Fitting a nanobody to a bacterial response regulatory domain

A tryptophan on a helix is the landmark of our site, offering a broad aromatic ring among charged and aliphatic neighbours. The target is a bacterial response regulatory domain-containing protein, and the binder is a nanobody. All structures here, and the effects of all swaps, are computed rather than measured.

Target: MTHARSARAVPDPRLTILVLEDEPEVREALEADLAPFADIARVEPAEDVPDAHAVLDEVAADGDVLALVLADHRLPGRSGTDFLVELMASGRHPHVRTVLVTGQADHADTIRAVNEGGLDYYVAKPWNPDDLRALVRRQLTEYVLWSGADPVPHLRVLETERALEAVRGRSEL

Starting nanobody: QLQLVESGGGLVQAGGSMRLSCAASRNIIDYTMGWHRQAPGKQRELVAKIKNSFPVYADSVKGRFTISRDNTKNTVYLQMNSLKVEDTAVYYCAASHIKTGDFYWGQGTQVTVSS

Predicted complex (target, then binder):
Amino acid sequence: MTHARSARAVPDPRLTILVLEDEPEVREALEADLAPFADIARVEPAEDVPDAHAVLDEVAADGDVLALVLADHRLPGRSGTDFLVELMASGRHPHVRTVLVTGQADHADTIRAVNEGGLDYYVAKPWNPDDLRALVRRQLTEYVLWSGADPVPHLRVLETERALEAVRGRSEL
Amino acid sequence: QLQLVESGGGLVQAGGSMRLSCAASRNIIDYTMGWHRQAPGKQRELVAKIKNSFPVYADSVKGRFTISRDNTKNTVYLQMNSLKVEDTAVYYCAASHIKTGDFYWGQGTQVTVSS
């Protein structure tokens, strides 16, 4: 009986995907297409920046980590680009992957922000669900590689071969 | 395949400064470049990274360390000021291709900060 209590290990932190989108139908479509990740990762919707901060507070309180933000470029009161840049610059989430979700009208500015700026990638609306999931898997893998987190608990949501190869390249300890 | 070679590590007194360099085997313009460190018994952690001219720093080094890059020399630098004993670690250069996500490590350089 006594040894059964020592098996109460602290759970590994979950990787969190924040979906920041003010339009309900788009937010629900993103959640639906990301449902395959939800068994292992935490998929959290937010409708605006204050809601995003409340979600991030809950994630931290639960002992989980923010790995990826999918943010619409156009949000009430401020641009998604500005939010993602400020999030990265804060230093509280130095490994976070930042992805803009963008419409056709913003395409050139979005490409410039990603290719020449500090943002990691973009998703054009409308998206192909398989392409979205491949992108998310790559971004979560980048998070794990740059953060130095153990990839093993997360392998089913990562690009498994890349994650394991990178671990073999690290020092032991 | 991208090869990364770190240099500039060594022994330094607390409060001192040191500059690390990472030479890449080819053009780095399409890469996010960065530095990680690993202290004995700890996991490897991000120190700083830079995509184009946009740097990101870990909280523990913000204001003390500066990352920069020189694309014409295929080199990324880490200027470390106001060094502390807890900065002692092996420092690794890292690179990730912006489009493909291919990830590369250097072999590491030891930085030791003595009190």

Numbering runs sequentially along each chain, without an antibody scheme. Swaps are always in the binder, and each mutant is built on and compared with the baseline, the best design so far.

We begin with F to Q at position 103, in CDR3, where the ring rests on target L145 and the tryptophan, W146. Relative to the baseline, predicted binding deteriorates. The mutant cannot be placed reliably, suggesting that this pose depends on the ring's packing.

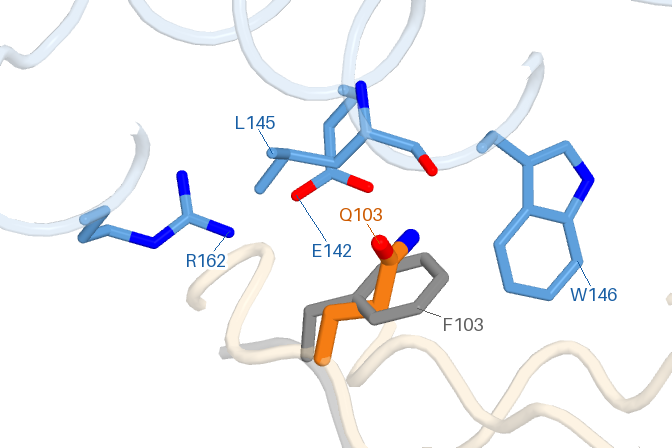
F to Q at position 103, old side chain gray and new orange, with target E142, L145, W146 and R162 in blue. Dashes in these pictures mark polar contacts in a single prediction; the discussion ignores those that don't recur across predictions.

Next is K to R at position 51, in CDR2, whose lysine hydrogen-bonds to the backbone of target L119. Computed affinity worsens. No dependable pose emerges; perhaps the bulkier guanidinium fits poorly against that backbone.

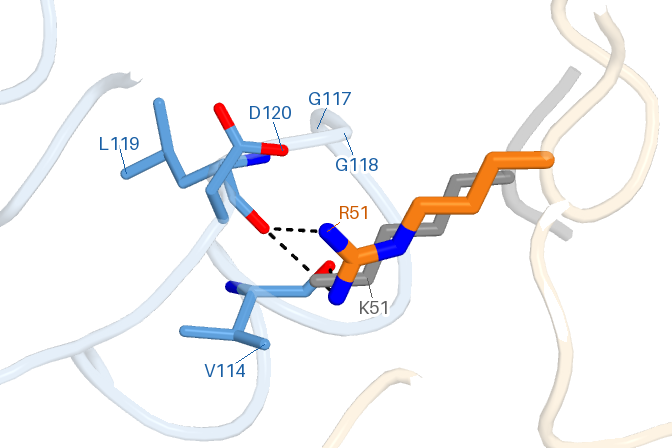
K to R at position 51, with target G118, L119 and D120.

Now pair S to P at position 96 with F to Y at position 103. The CDR3 serine hydrogen-bonds to target E142, and both old residues touch target W146. The expectation is weaker binding. Placement is uncertain, and although proline lacks serine's hydroxyl, either swap could be responsible.

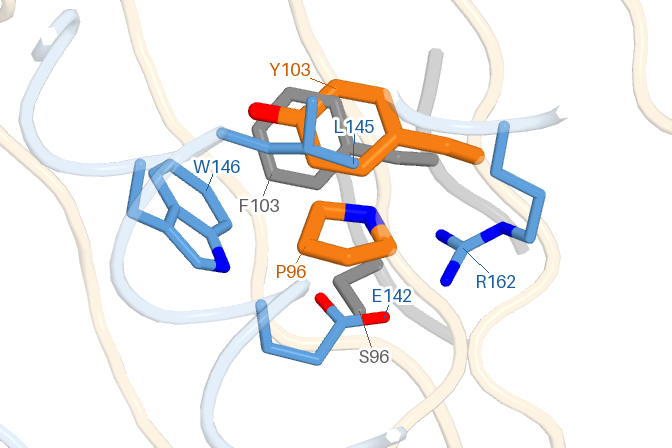
S to P at position 96 and F to Y at position 103, with target E142 and W146.

M to V at position 33, in CDR1, comes with F to Q at position 103. The methionine grazes target W146, while the phenylalanine lies against it. Modelled binding falls below the baseline. No clear pose forms, as with the glutamine alone.

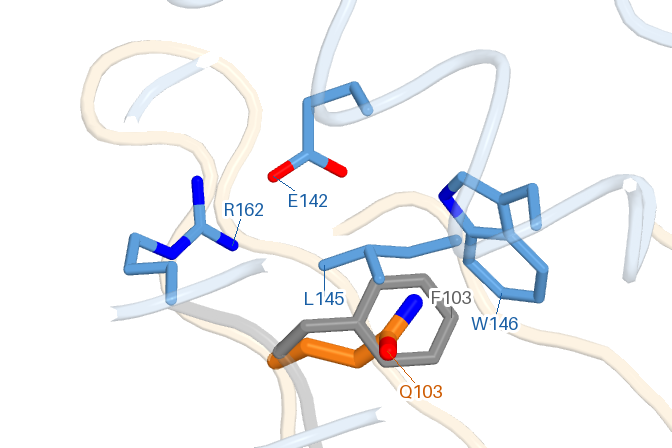
F to Q at position 103, with target L145 and W146.

Consider S to H at position 96, replacing the partner of target E142. Predicted affinity worsens. The docking is unresolved, possibly because an imidazole is too large beside target W146.

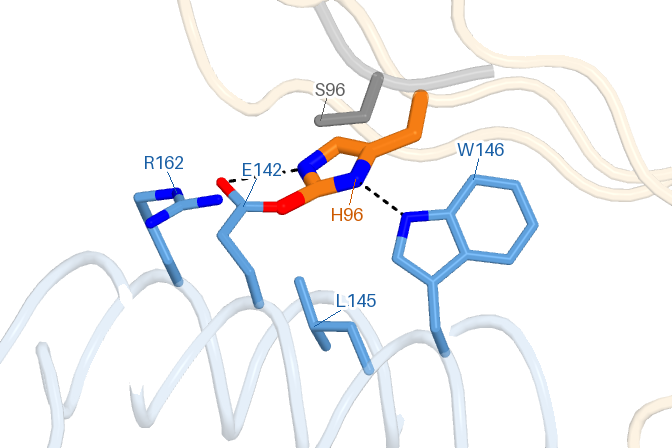
S to H at position 96, with target E142 and W146.

Take K to Y at position 49, in CDR2, with A to I at position 94, in CDR3. Both old residues touch target W146, and the lysine sits near the similarly charged target R97. The pair is expected to strengthen binding, and becomes the baseline. Both new side chains contact W146, and the tyrosine also leans on and hydrogen-bonds to target H95. Less repulsion and fuller packing probably help, though we cannot divide the credit.

The pose also shifts. Binder K51 gains a salt bridge to target D120 and a hydrogen bond to the backbone of target V96, while nearing R97. Binder H36 loses its contacts with target W146, and binder K62 its bond to the backbone of target A89.

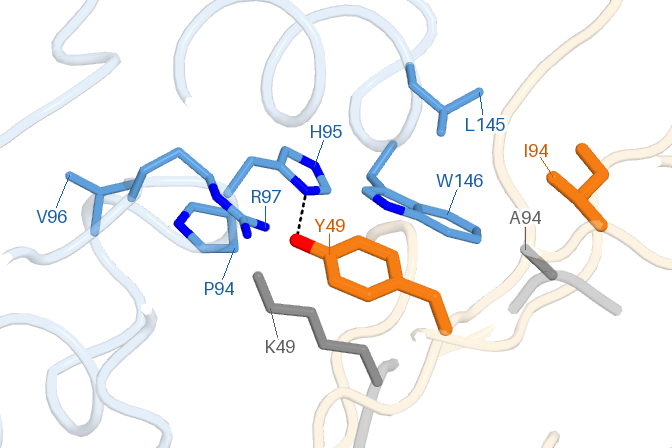
K to Y at position 49 and A to I at position 94, with target H95, R97 and W146.

We return to F to Q at position 103, whose ring now lies on target L145 and A166. Against the baseline, predicted binding improves, and the swap is kept. Glutamine still touches L145 and adds a hydrogen bond to the backbone of target R162. The same swap hurt earlier, so the shifted pose probably brings this partner within reach.

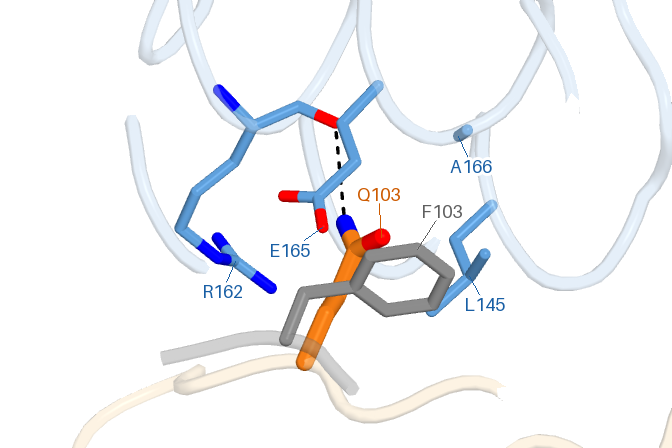
F to Q at position 103, with target L145, R162 and A166.

Y to K at position 49 and S to G at position 96 replace the residues bonded to target H95 and E142, respectively. Computed affinity worsens sharply. There is no trustworthy pose, plausibly because both hydroxyls are gone and positive charge returns near target R97.

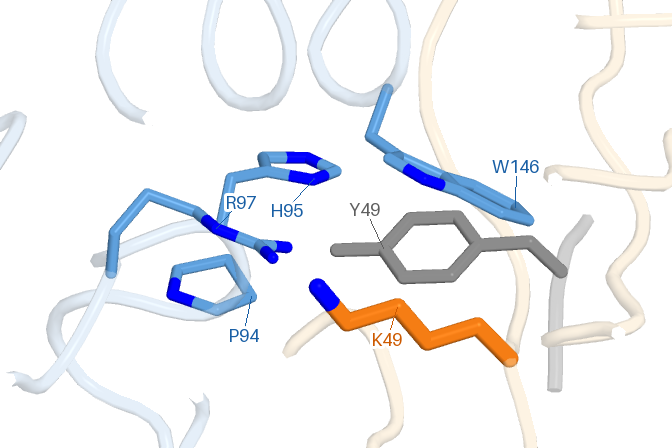
Y to K at position 49, with target H95, R97 and W146.

Next come D to E at position 102 and Q to R at position 103. The aspartate brushes target R162, whose backbone the glutamine bonds. The prediction is weaker binding. Glutamate finds no lasting partner, while arginine keeps target L145 but loses the hydrogen bond and may be repelled by R162.

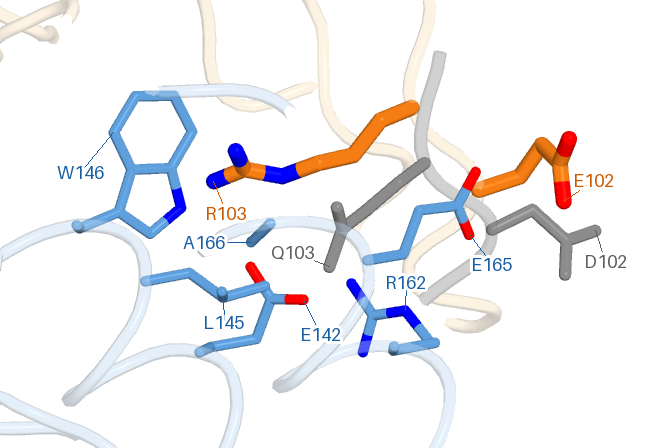
D to E at position 102 and Q to R at position 103, with target L145 and R162.

T to R at position 32, a CDR1 contact with target W146, joins Q to F at position 103, the partner of target R162. Modelled binding drops far below the baseline. With placement unsettled, crowding at the tryptophan and loss of the amide are only candidate causes.

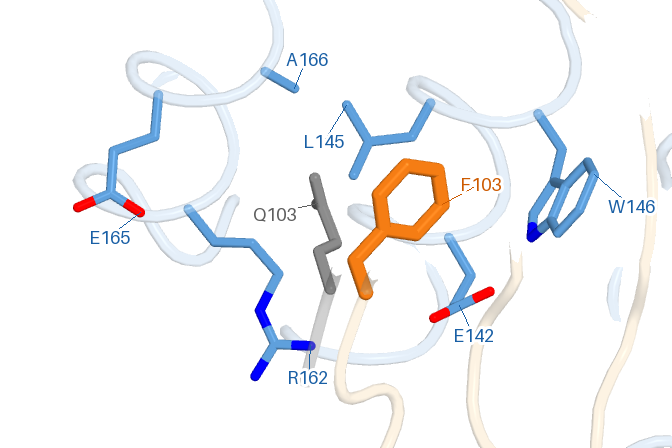
Q to F at position 103, with target L145, W146 and R162.

Now take M to L at position 33 and Y to M at position 49. The old methionine skims target W146, and the tyrosine engages both it and target H95. Predicted affinity worsens greatly. No reliable complex results; losing tyrosine's ring and hydroxyl is a likely cost, though leucine may contribute.

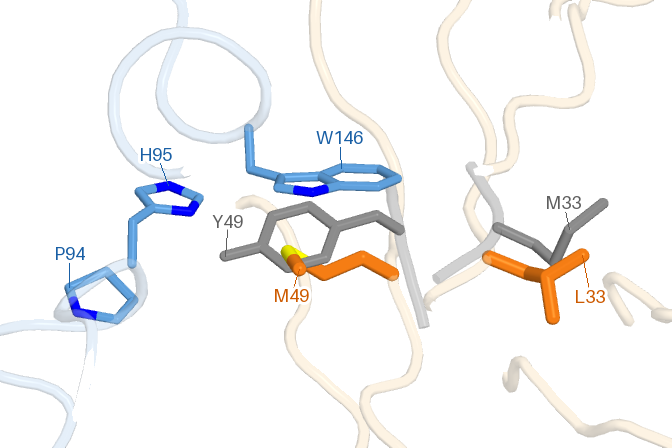
M to L at position 33 and Y to M at position 49, with target H95 and W146.

S to H at position 96 accompanies K to P at position 99. The serine bonds to target E142, and the lysine's backbone to target R138. We expect much weaker binding. The pose is indeterminate. Histidine was unfavorable alone earlier, and proline may also distort the loop.

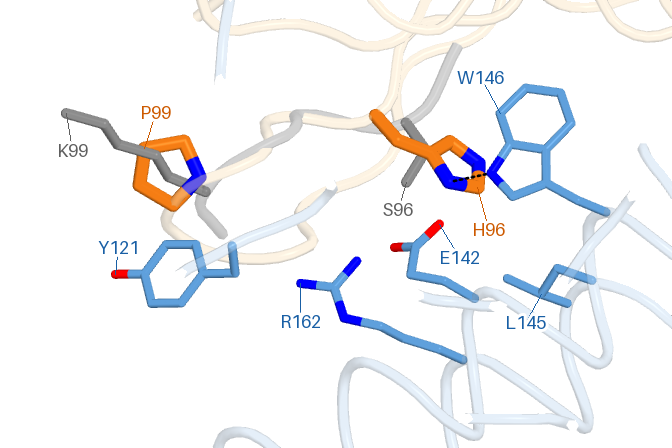
S to H at position 96 and K to P at position 99, with target E142, W146 and R162.

Within CDR2, Y to I at position 49 changes a contact with target H95 and W146, and F to D at position 54 one with target G118. Relative to the baseline, computed binding deteriorates steeply. The mutant has no convincing placement, perhaps because two aromatic surfaces disappear together.

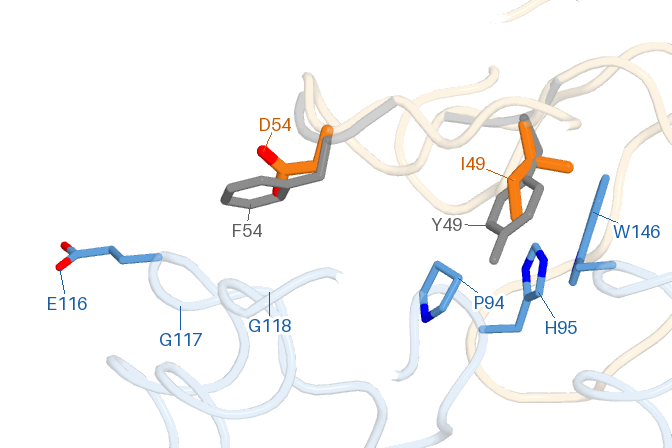
Y to I at position 49 and F to D at position 54, laid onto the baseline's pose, with target H95, G118 and W146.

V to Y at position 56 alters a CDR2 residue in faint contact with target P94 and H95. Predicted affinity is far worse. Yet tyrosine settles against both, so the contacts do not explain the loss.

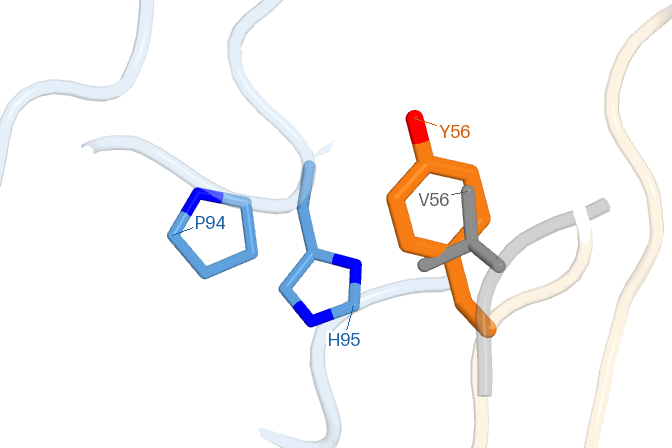
V to Y at position 56, with target P94 and H95.

Combine T to F at position 32, beside target W146, with Q to H at position 103, beside target L145 and R162. Binding is expected to weaken greatly. No secure pose is found, and either new ring might be a poor fit.

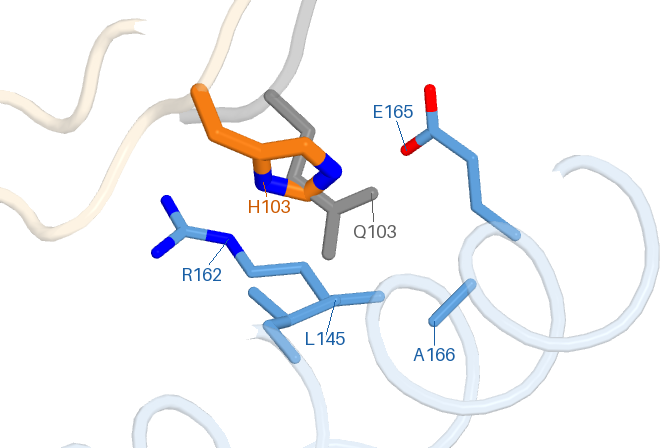
Q to H at position 103, with target L145 and R162.

S to G at position 96, on its own, removes the side chain that meets target E142 and W146. Against the baseline, predicted binding deteriorates sharply. Glycine loses the E142 bond and scarcely reaches W146. Binder Y49 gains a bond to the backbone of target P94, which apparently cannot compensate.

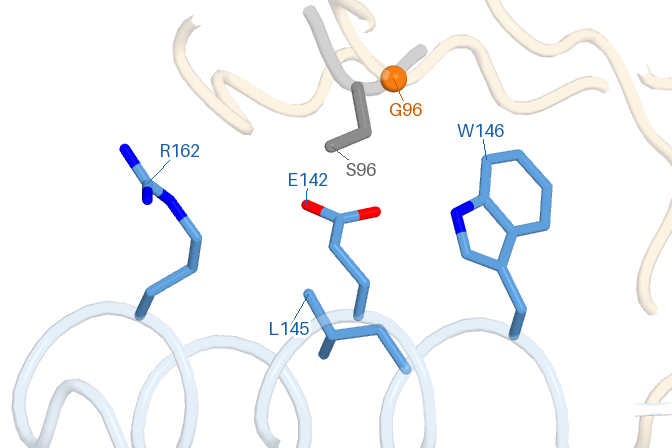
S to G at position 96, with target E142 and W146.

M to V at position 33 and I to K at position 98 change residues lightly touching target W146 and D120, respectively. Computed affinity improves, and both swaps are kept. Valine still only grazes W146, and lysine has no consistent partner. Elsewhere, binder N52 gains a hydrogen bond to D120, and binder Q103 packs against target R162. The benefit may be an indirect adjustment of the loops, and cannot be assigned to either swap.

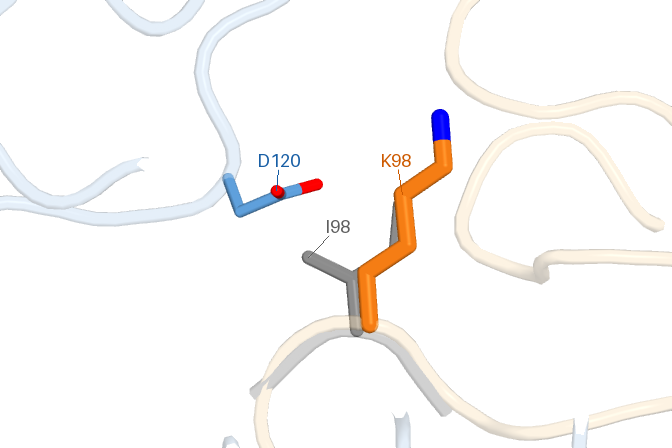
I to K at position 98, with target D120.

This mutant is the best overall, predicted to bind far better than the start. It carries V33, Y49, I94, K98 and Q103.

Final nanobody: QLQLVESGGGLVQAGGSMRLSCAASRNIIDYTVGWHRQAPGKQRELVAYIKNSFPVYADSVKGRFTISRDNTKNTVYLQMNSLKVEDTAVYYCIASHKKTGDQYWGQGTQVTVSS

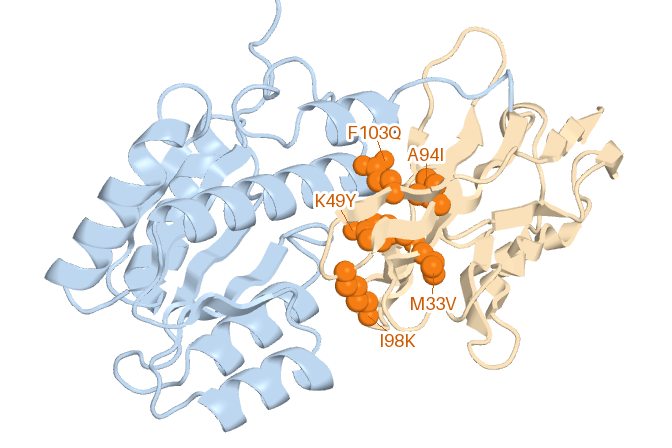
The final complex, target pale blue and binder pale orange, with side chains that differ from the start as orange spheres.

What does this target want? The predictions favor surrounding its W146 with binder T32, L46, Y49 and I94, with the tyrosine also bonding to target H95. They favor a small hydroxyl at binder position 96 for target E142, and, in the shifted pose, a neutral amide at 103 for the backbone of target R162. Polar contacts complete the interface: binder K51 and N52 meet target D120, binder D102 forms a salt bridge with R162, and the CDR3 backbone bonds to target R138 and R162.

The predictions disfavor replacing binder S96, arginine at 51 and tyrosine at 56. Combined swaps also argue, less firmly, against positive charge at 49 or 103, non-aromatic residues at 49, bulk at 32 and proline at 96 or 99. These preferences can depend on the pose, so a rejected swap deserves another look once the binder moves.